# Reshaping an antibody against a Nudix hydrolase domain

An arginine stands on a helix among glutamates, a positive charge in a largely acidic patch. It belongs to our target, a Nudix hydrolase domain-containing protein from an Opitutae bacterium. Every structure and binding outcome here is computed rather than measured.

Target: MDKPRKRVVSTLLHNEDRFLILERSSLVGSFQGYWSCISGYVEEGEDPLKTALREVTEETRIEAVSLALRSQYGPNFSETEDLVFESYWFLFDSAQSKVEIDWEHNQFAWVKPEEIPKYKMVPWFDELLGRLTRP

Starting antibody Fv: VH: EVKLHQSGAELVNPGASVKISCKAPGYSVIIKKAEWVKQRPGHGLEWIGEIILAIGKTNYNEKFKDKATFTADTSSNTAYMQLSSLTSDDSAVYYCAKDSWVYWGQGTTVTVSS VL: DIELTQSPSSMYASLGERVTITCKASQDVRGFLNWFQQKPGKSPKTLIYHAIILADGVPSRFSGSGSGQDYSLIISSLEFEDMGIYYCLQSYSFPHTFGGGTKLELK

Predicted starting complex, target first:
Amino acid sequence: MDKPRKRVVSTLLHNEDRFLILERSSLVGSFQGYWSCISGYVEEGEDPLKTALREVTEETRIEAVSLALRSQYGPNFSETEDLVFESYWFLFDSAQSKVEIDWEHNQFAWVKPEEIPKYKMVPWFDELLGRLTRP
Amino acid sequence: EVKLHQSGAELVNPGASVKISCKAPGYSVIIKKAEWVKQRPGHGLEWIGEIILAIGKTNYNEKFKDKATFTADTSSNTAYMQLSSLTSDDSAVYYCAKDSWVYWGQGTTVTVSS
Amino acid sequence: DIELTQSPSSMYASLGERVTITCKASQDVRGFLNWFQQKPGKSPKTLIYHAIILADGVPSRFSGSGSGQDYSLIISSLEFEDMGIYYCLQSYSFPHTFGGGTKLELK
Repeated sequence: MDKPRKRVVSTLLHNEDRFLILERSSLVGSFQGYWSCISGYVEEGEDPLKTALREVTEETRIEAVSLALRSQYGPNFSETEDLVFESYWFLFDSAQSKVEIDWEHNQFAWVKPEEIPKYKMVPWFDELLGRLTRP
Repeated sequence: EVKLHQSGAELVNPGASVKISCKAPGYSVIIKKAEWVKQRPGHGLEWIGEIILAIGKTNYNEKFKDKATFTADTSSNTAYMQLSSLTSDDSAVYYCAKDSWVYWGQGTTVTVSS
Repeated sequence: DIELTQSPSSMYASLGERVTITCKASQDVRGFLNWFQQKPGKSPKTLIYHAIILADGVPSRFSGSGSGQDYSLIISSLEFEDMGIYYCLQSYSFPHTFGGGTKLELK
């Protein structure tokens, strides 16, 4: 029995030397209560970058026109008991910092890198940040 | 073109109810939120409402809150809309679409006999 | 409710022509504006979401622009297959609302 594959995006926003992190709610499928960036599944036939833009705008209500791609990394493969994930990571500069979240997150914060250790981050976040912020 | 699969056309009597299903094709398409839309000849498109499948939260257009009822079965990745107390004004094509309007269903024609 | 006014309601255009269809919202919708194409007997097909994002599989001759209350769908060089009715949708606030449509026909 081969495990199904899922393509996912994780998208980090940057505004004025701060990064957007969000606390995952108890209503999401995994890592409930951990902090991360915006994540979503890539639809069949959809380009991961377009998925990232769509998910960010839907989940933060930041306007798409205010976002500019800074860097990207992937695919990265990981495996759970049930699934193989094919992950793509994106960093956007955002001209806007006003965020409106929905049921998928409890709260959010714009943080400087040195503040990140204060938060219970998902295990891959340090690698994600390193890959996206270094040329 | 990837499409959501909707249940087939319905011919029904006034006063009856109908339940329309909307299902993703296979496991590679996940419906997190289903949007429901009505289209009548000469009336364009009207948003009926939406349901967030994982938690069952609904948002109804006030015009339809006494007409439509949304439910979902997350294990089968299927959304449902029930239309009740049908009249001739309910004769239309009904569409579902998934979150962010990325994919639409093929439409379900409901005809209420006069 | 936020009203969307599309212009023109119908138009004729020649192959290769640049076509612009506009959608004006009665309130700021902050880029939560989608464009759809519908051909006779078919369901709508998403062309543009969130004002500017081209949906996958949609030809690059299509683009979206705008912000605030004013949005445009642009076809840079019209092709025969582009005939149909174009709708805008705002998803910024409830209830979500559609524009009245723009019918595009070959001259």

Binder residues carry VH or VL and are numbered sequentially along each chain; unprefixed residues are the target's. Each step modifies the reference, the best design so far.

## Step 1: VL D56→S / VL Y92→W

In CDR-L2, VL D56 hydrogen-bonds to the D47 backbone and forms a salt bridge with K50, but lies against acidic E46. VL Y92, in CDR-L3, contacts R61. This variant's predicted affinity increases, and it becomes the reference.

Serine keeps the backbone bond and gives up the bridge, while tryptophan preserves the R61 contacts. Less repulsion or a larger ring may outweigh the bonds that VL R30 loses to R61 and E100.

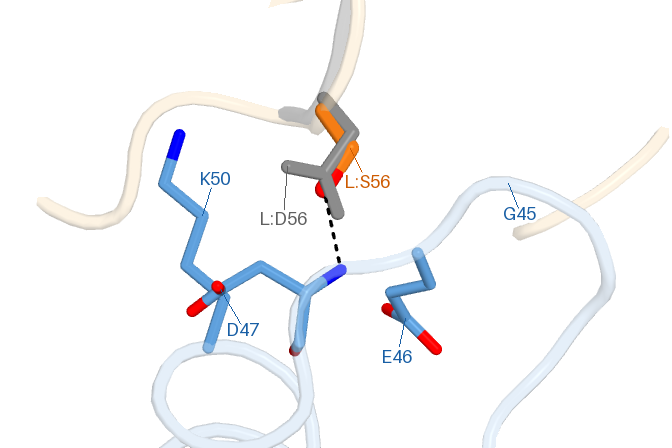
VL D56→S near E46, D47 and K50, with the old side chain gray, the new one orange and target residues blue. The close-ups each come from a single predicted structure, whose polar contacts are dashed; the text follows the consensus of the predictions, so the two can differ.

## Step 2: VH S100→N / VL G31→K / VL Y49→L

VH S100 (CDR-H3) and VL Y49 (framework) rest against R54, while VL G31 (CDR-L1) grazes E63. Here's what the trio does: it sharply lowers predicted affinity.

No reliable binding arrangement emerges, so contacts cannot identify the cause.

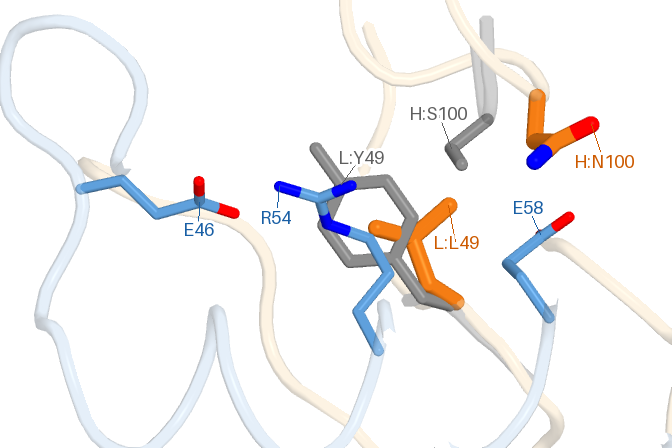
VH S100→N / VL Y49→L overlaid on the reference pose near E46, R54 and E58.

## Step 3: VH V29→P / VL S91→D

VH V29 (CDR-H1) just reaches E43, and VL S91 (CDR-L3) brushes R61. The short version: binding is expected to improve, and both substitutions carry forward.

Proline nestles against Y41 and E43, and VH K32 gains salt bridges to E55 and E59. The rigid proline may shape the loop favorably, though the aspartate, still at the edge of R61, could contribute.

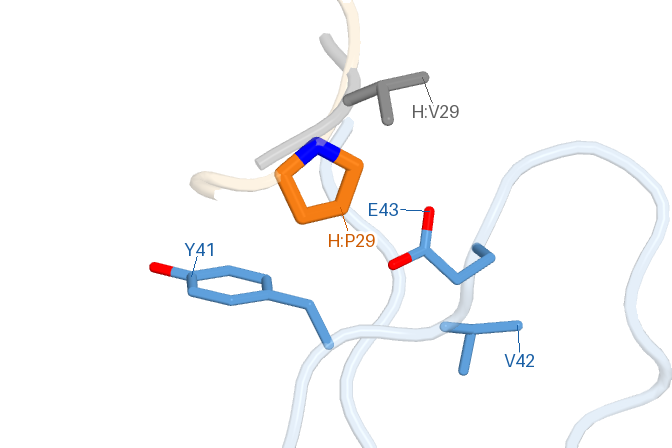
VH V29→P beside Y41, V42 and E43.

## Step 4: VL Y49→R / VL L54→F

VL Y49 leans on R54, and the backbone of VL L54 (CDR-L2) hydrogen-bonds to K50. Computed affinity shows a decline from the reference.

The new arginine puts a positive charge against R54, and the K50 bond disappears. Either could account for the loss.

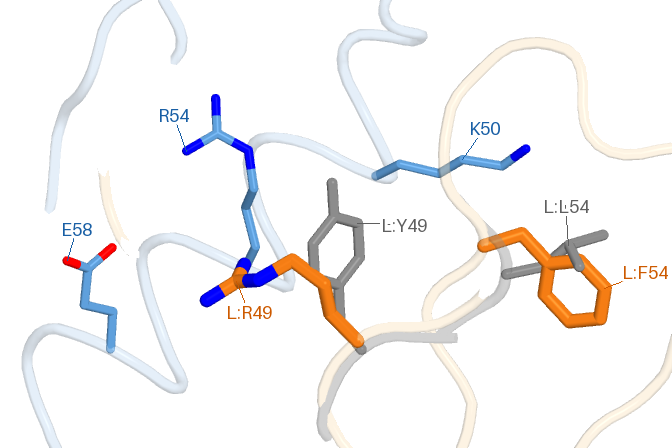
VL Y49→R / VL L54→F near K50, R54 and E58.

## Step 5: VH V102→W / VL H50→W

VH V102 (CDR-H3) touches E43 and R54. VL H50 (CDR-L2) hydrogen-bonds to T57 and touches E58. Modelled binding after these substitutions is much weaker.

Both tryptophans reach additional residues, but the T57 bond goes, as do bonds to the E44 and D47 backbones. Added bulk may be unsettling the polar contacts.

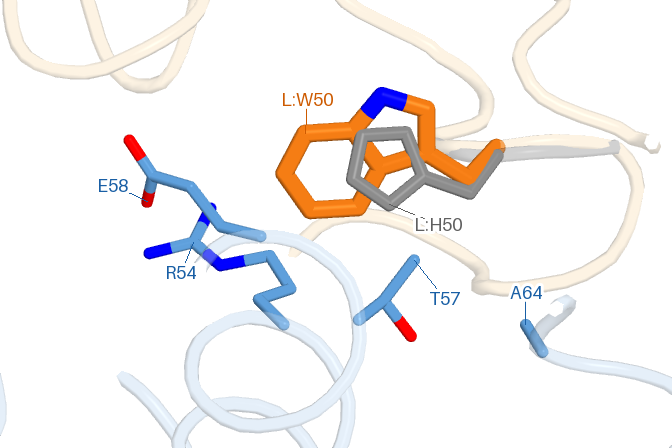
VL H50→W beside R54, T57 and E58.

## Step 6: VH P29→R / VH K33→R / VL S56→Y

VH P29 sits against Y41 and E43, VH K33 (CDR-H1) pairs with E58, and VL S56 bonds to the D47 backbone. Swapping in these residues is predicted to leave a far weaker binder.

VH R29 pairs with E44 but abandons proline's packing, VH R33 finds no steady partner, and the tyrosine bonds to G45 instead. Keeping a positive charge evidently need not keep a salt bridge.

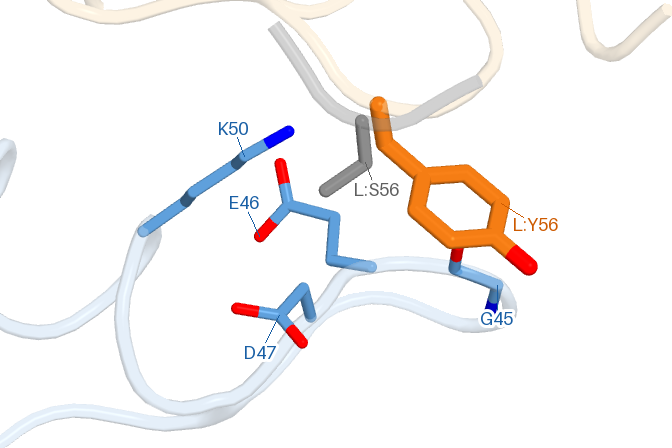
VL S56→Y along G45, E46 and D47.

## Step 7: VL R30→G / VL G31→K

Both CDR-L1 residues skim E63, and VL R30 also skims Q96. This variant's predicted affinity falls far below the reference's.

The complex cannot be modelled confidently. Such faint original contacts do not explain the drop, though relocating a glycine might alter the loop's shape.

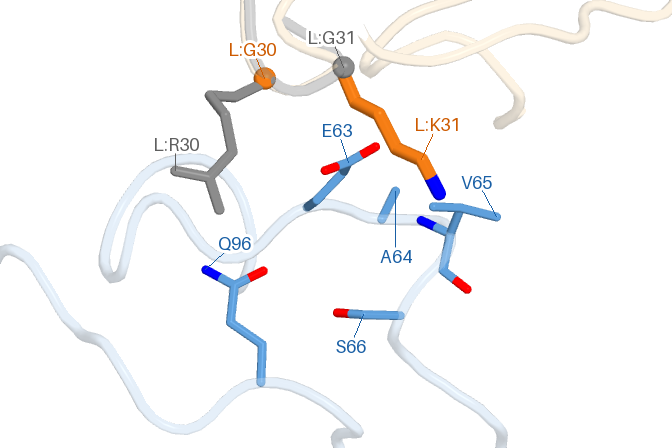
VL R30→G / VL G31→K overlaid on the reference pose near E63 and Q96.

## Step 8: VH Y27→L / VL S56→G

VH Y27 (CDR-H1) grazes E44, while VL S56 touches E46 and bonds to D47. Here's what this pair does: it leaves predicted affinity about unchanged, and the reference stays.

Both new residues make only glancing contact. The D47 bond is lost, and packing by VL I53 replaces the VL L54 bond at K50. The serine's bond therefore seems dispensable here.

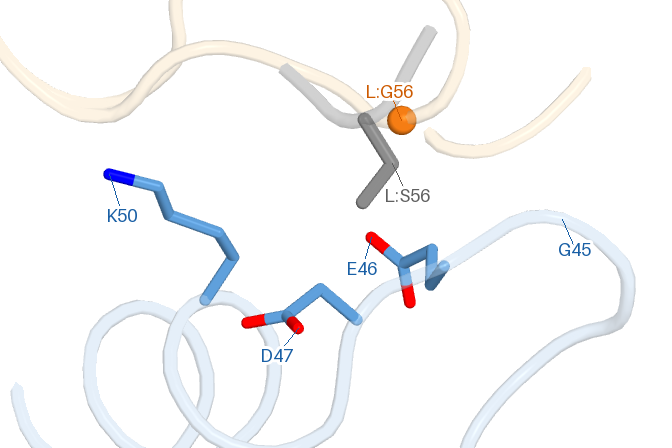
VL S56→G near G45, E46 and D47.

## Step 9: VH V102→P / VH Y103→G / VL S56→I

VH V102 contacts E43 and R54, and VL S56 bonds to D47. VH Y103 (CDR-H3) lies against E43 and hydrogen-bonds to the E44 backbone. In short, expect worse binding.

Proline scarcely reaches E43, glycine holds nothing steadily, and isoleucine packs without the D47 bond. The stripped CDR-H3 contacts are a plausible cause.

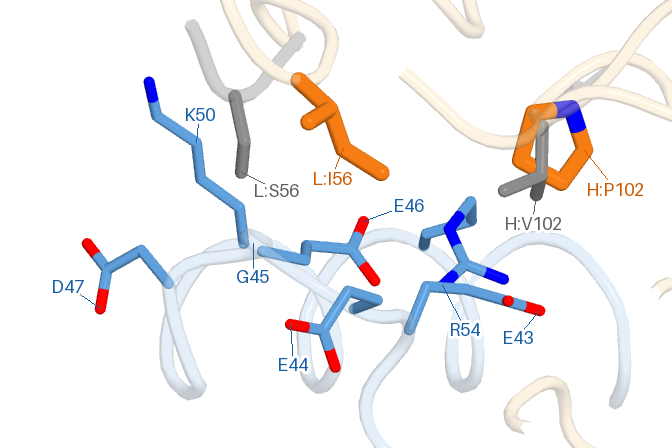
VH V102→P / VL S56→I near E43, E46 and R54.

## Step 10: VH V102→Q / VL S56→D / VL W92→S

VH V102 meets E43 and R54, VL S56 meets E46 and D47, and VL W92 lies against R61. Computed affinity registers a decline from the reference.

Glutamine loses E43, and serine keeps only the backbone bond to R61. Aspartate regains the K50 bridge but sits near acidic E46 and D47. Lost packing and repulsion may both matter.

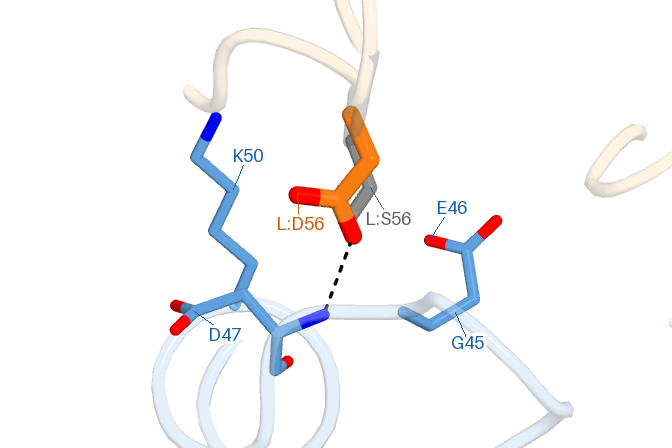
VL S56→D beside E46, D47 and K50.

## Step 11: VH Y103→S / VL G31→A

VH Y103 engages E43 and the E44 backbone, while VL G31 hardly reaches E63. Binding after this pair is predicted to be much weaker.

The antibody docks differently, with alanine against T133 and P135 and serine lacking a steady contact. Losing either the ring or the glycine could undermine the original fit.

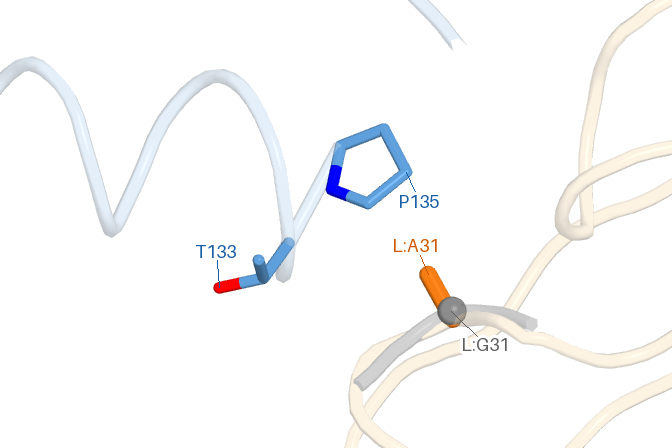
VL G31→A near T133 and P135, with the old binder overlaid on the new pose.

## Step 12: VH S100→I / VL G31→R / VL I53→L

VH S100 hydrogen-bonds to E58, VL G31 skims E63, and VL I53 (CDR-L2) rests on the target's L53 and A64. Swapping these in leaves a far weaker binder in the prediction.

No dependable pose remains. Every variant replacing VL G31 fares badly, hinting that the loop needs glycine, but none changes it alone.

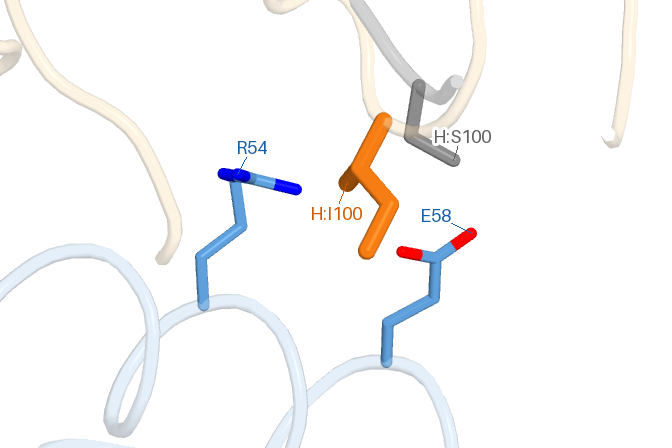
VH S100→I overlaid on the reference pose near R54 and E58.

## Step 13: VH P29→L / VL S56→D

VH P29 contacts Y41 and E43, and VL S56 contacts E46 and D47. The variant's modelled affinity decreases relative to the reference.

Leucine only brushes E43, while aspartate again gains K50 at the price of facing E46. A flexible hydrophobic side chain apparently cannot reproduce proline's fit.

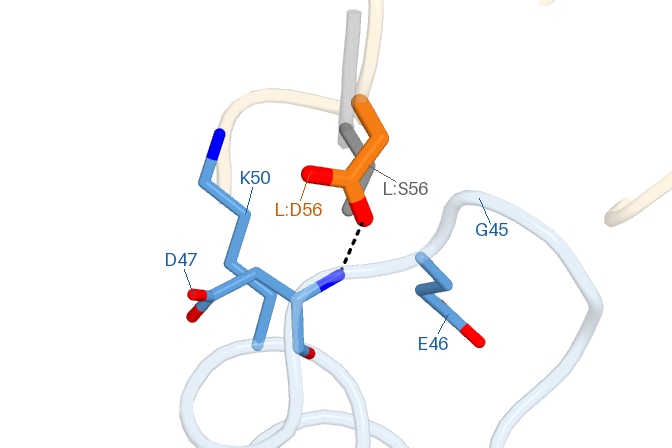
VL S56→D among G45, E46, D47 and K50.

## Step 14: VH P29→L / VL F32→L

VH P29 lies against Y41 and E43, and VL F32 (CDR-L1) against T57 and R61. Here's what two leucines do: they greatly lower predicted affinity.

The binder's placement becomes uncertain. The drop exceeds that of step 13, which shares VH P29→L, suggesting that the flat phenylalanine ring matters.

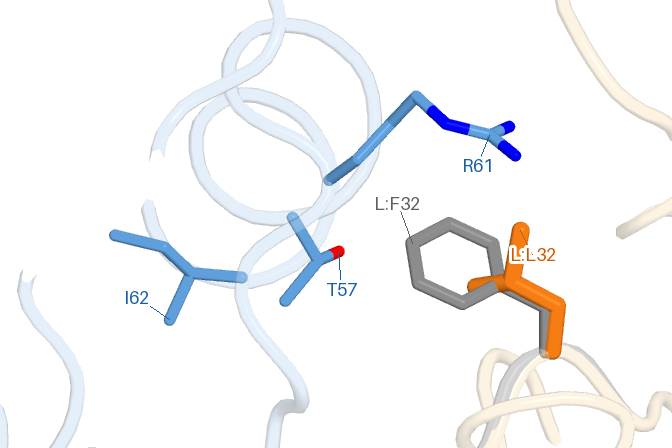
VL F32→L overlaid on the reference pose near T57, R61 and I62.

## Step 15: VH D99→R / VH V102→L / VL S56→D

VH D99 (CDR-H3) sits near the like-charged E43. VH V102 touches E43 and R54, and VL S56 touches E46 and D47. The short version: better predicted binding, and a new reference.

Arginine forms a salt bridge with E46 and hydrogen-bonds to the Y41 backbone, despite lying close to R54. Leucine keeps contact with R54, and aspartate recovers the K50 bridge. The charge reversal plausibly relieves repulsion and, by offsetting E46, may make VL D56 easier to accommodate. No variant separates these contributions.

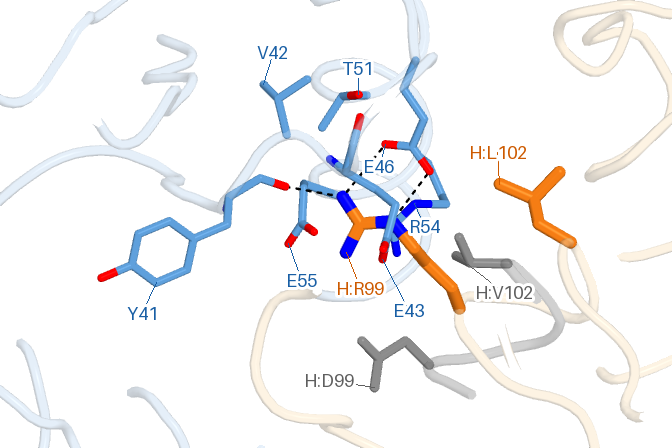
VH D99→R / VH V102→L near Y41, E43, E46 and R54.

## The resulting design and what the target favors

The step 15 design is the best overall, with far better predicted binding than the start. It carries VH V29→P / VH D99→R / VH V102→L / VL S91→D / VL Y92→W, with VL D56 restored.

Final sequence: VH: EVKLHQSGAELVNPGASVKISCKAPGYSPIIKKAEWVKQRPGHGLEWIGEIILAIGKTNYNEKFKDKATFTADTSSNTAYMQLSSLTSDDSAVYYCAKRSWLYWGQGTTVTVSS VL: DIELTQSPSSMYASLGERVTITCKASQDVRGFLNWFQQKPGKSPKTLIYHAIILADGVPSRFSGSGSGQDYSLIISSLEFEDMGIYYCLQDWSFPHTFGGGTKLELK

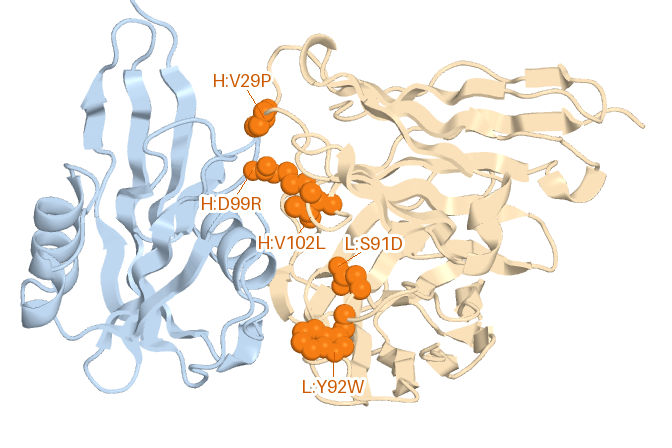
The whole final complex, with the target pale blue, the binder pale orange and side chains that differ from the start as orange spheres.

The predictions favor positive side chains facing the glutamates: VH K32 for E55, E59 and E104, VH K98 for E43, and VH R99 for E46. They also favor rings that pack closely, with VH P29 at Y41, VH Y103 at E43, VL Y49 at R54, and VL F32 and VL W92 at R61. Aliphatic residues complete the interface, VH I52 and VH I55 on W103, and VL I52 and VL I53 around A64. VL 56 accepts serine or glycine, and aspartate appears to do best alongside VH R99.

Because substitutions come in groups, the cautions are inferences. The predictions argue against replacing VL G31, enlarging VH S100, crowding VH 102 and VL 50 with tryptophans, or removing the aromatic contacts. Positive charge beside R54 looks worthwhile only where it also reaches an acidic partner.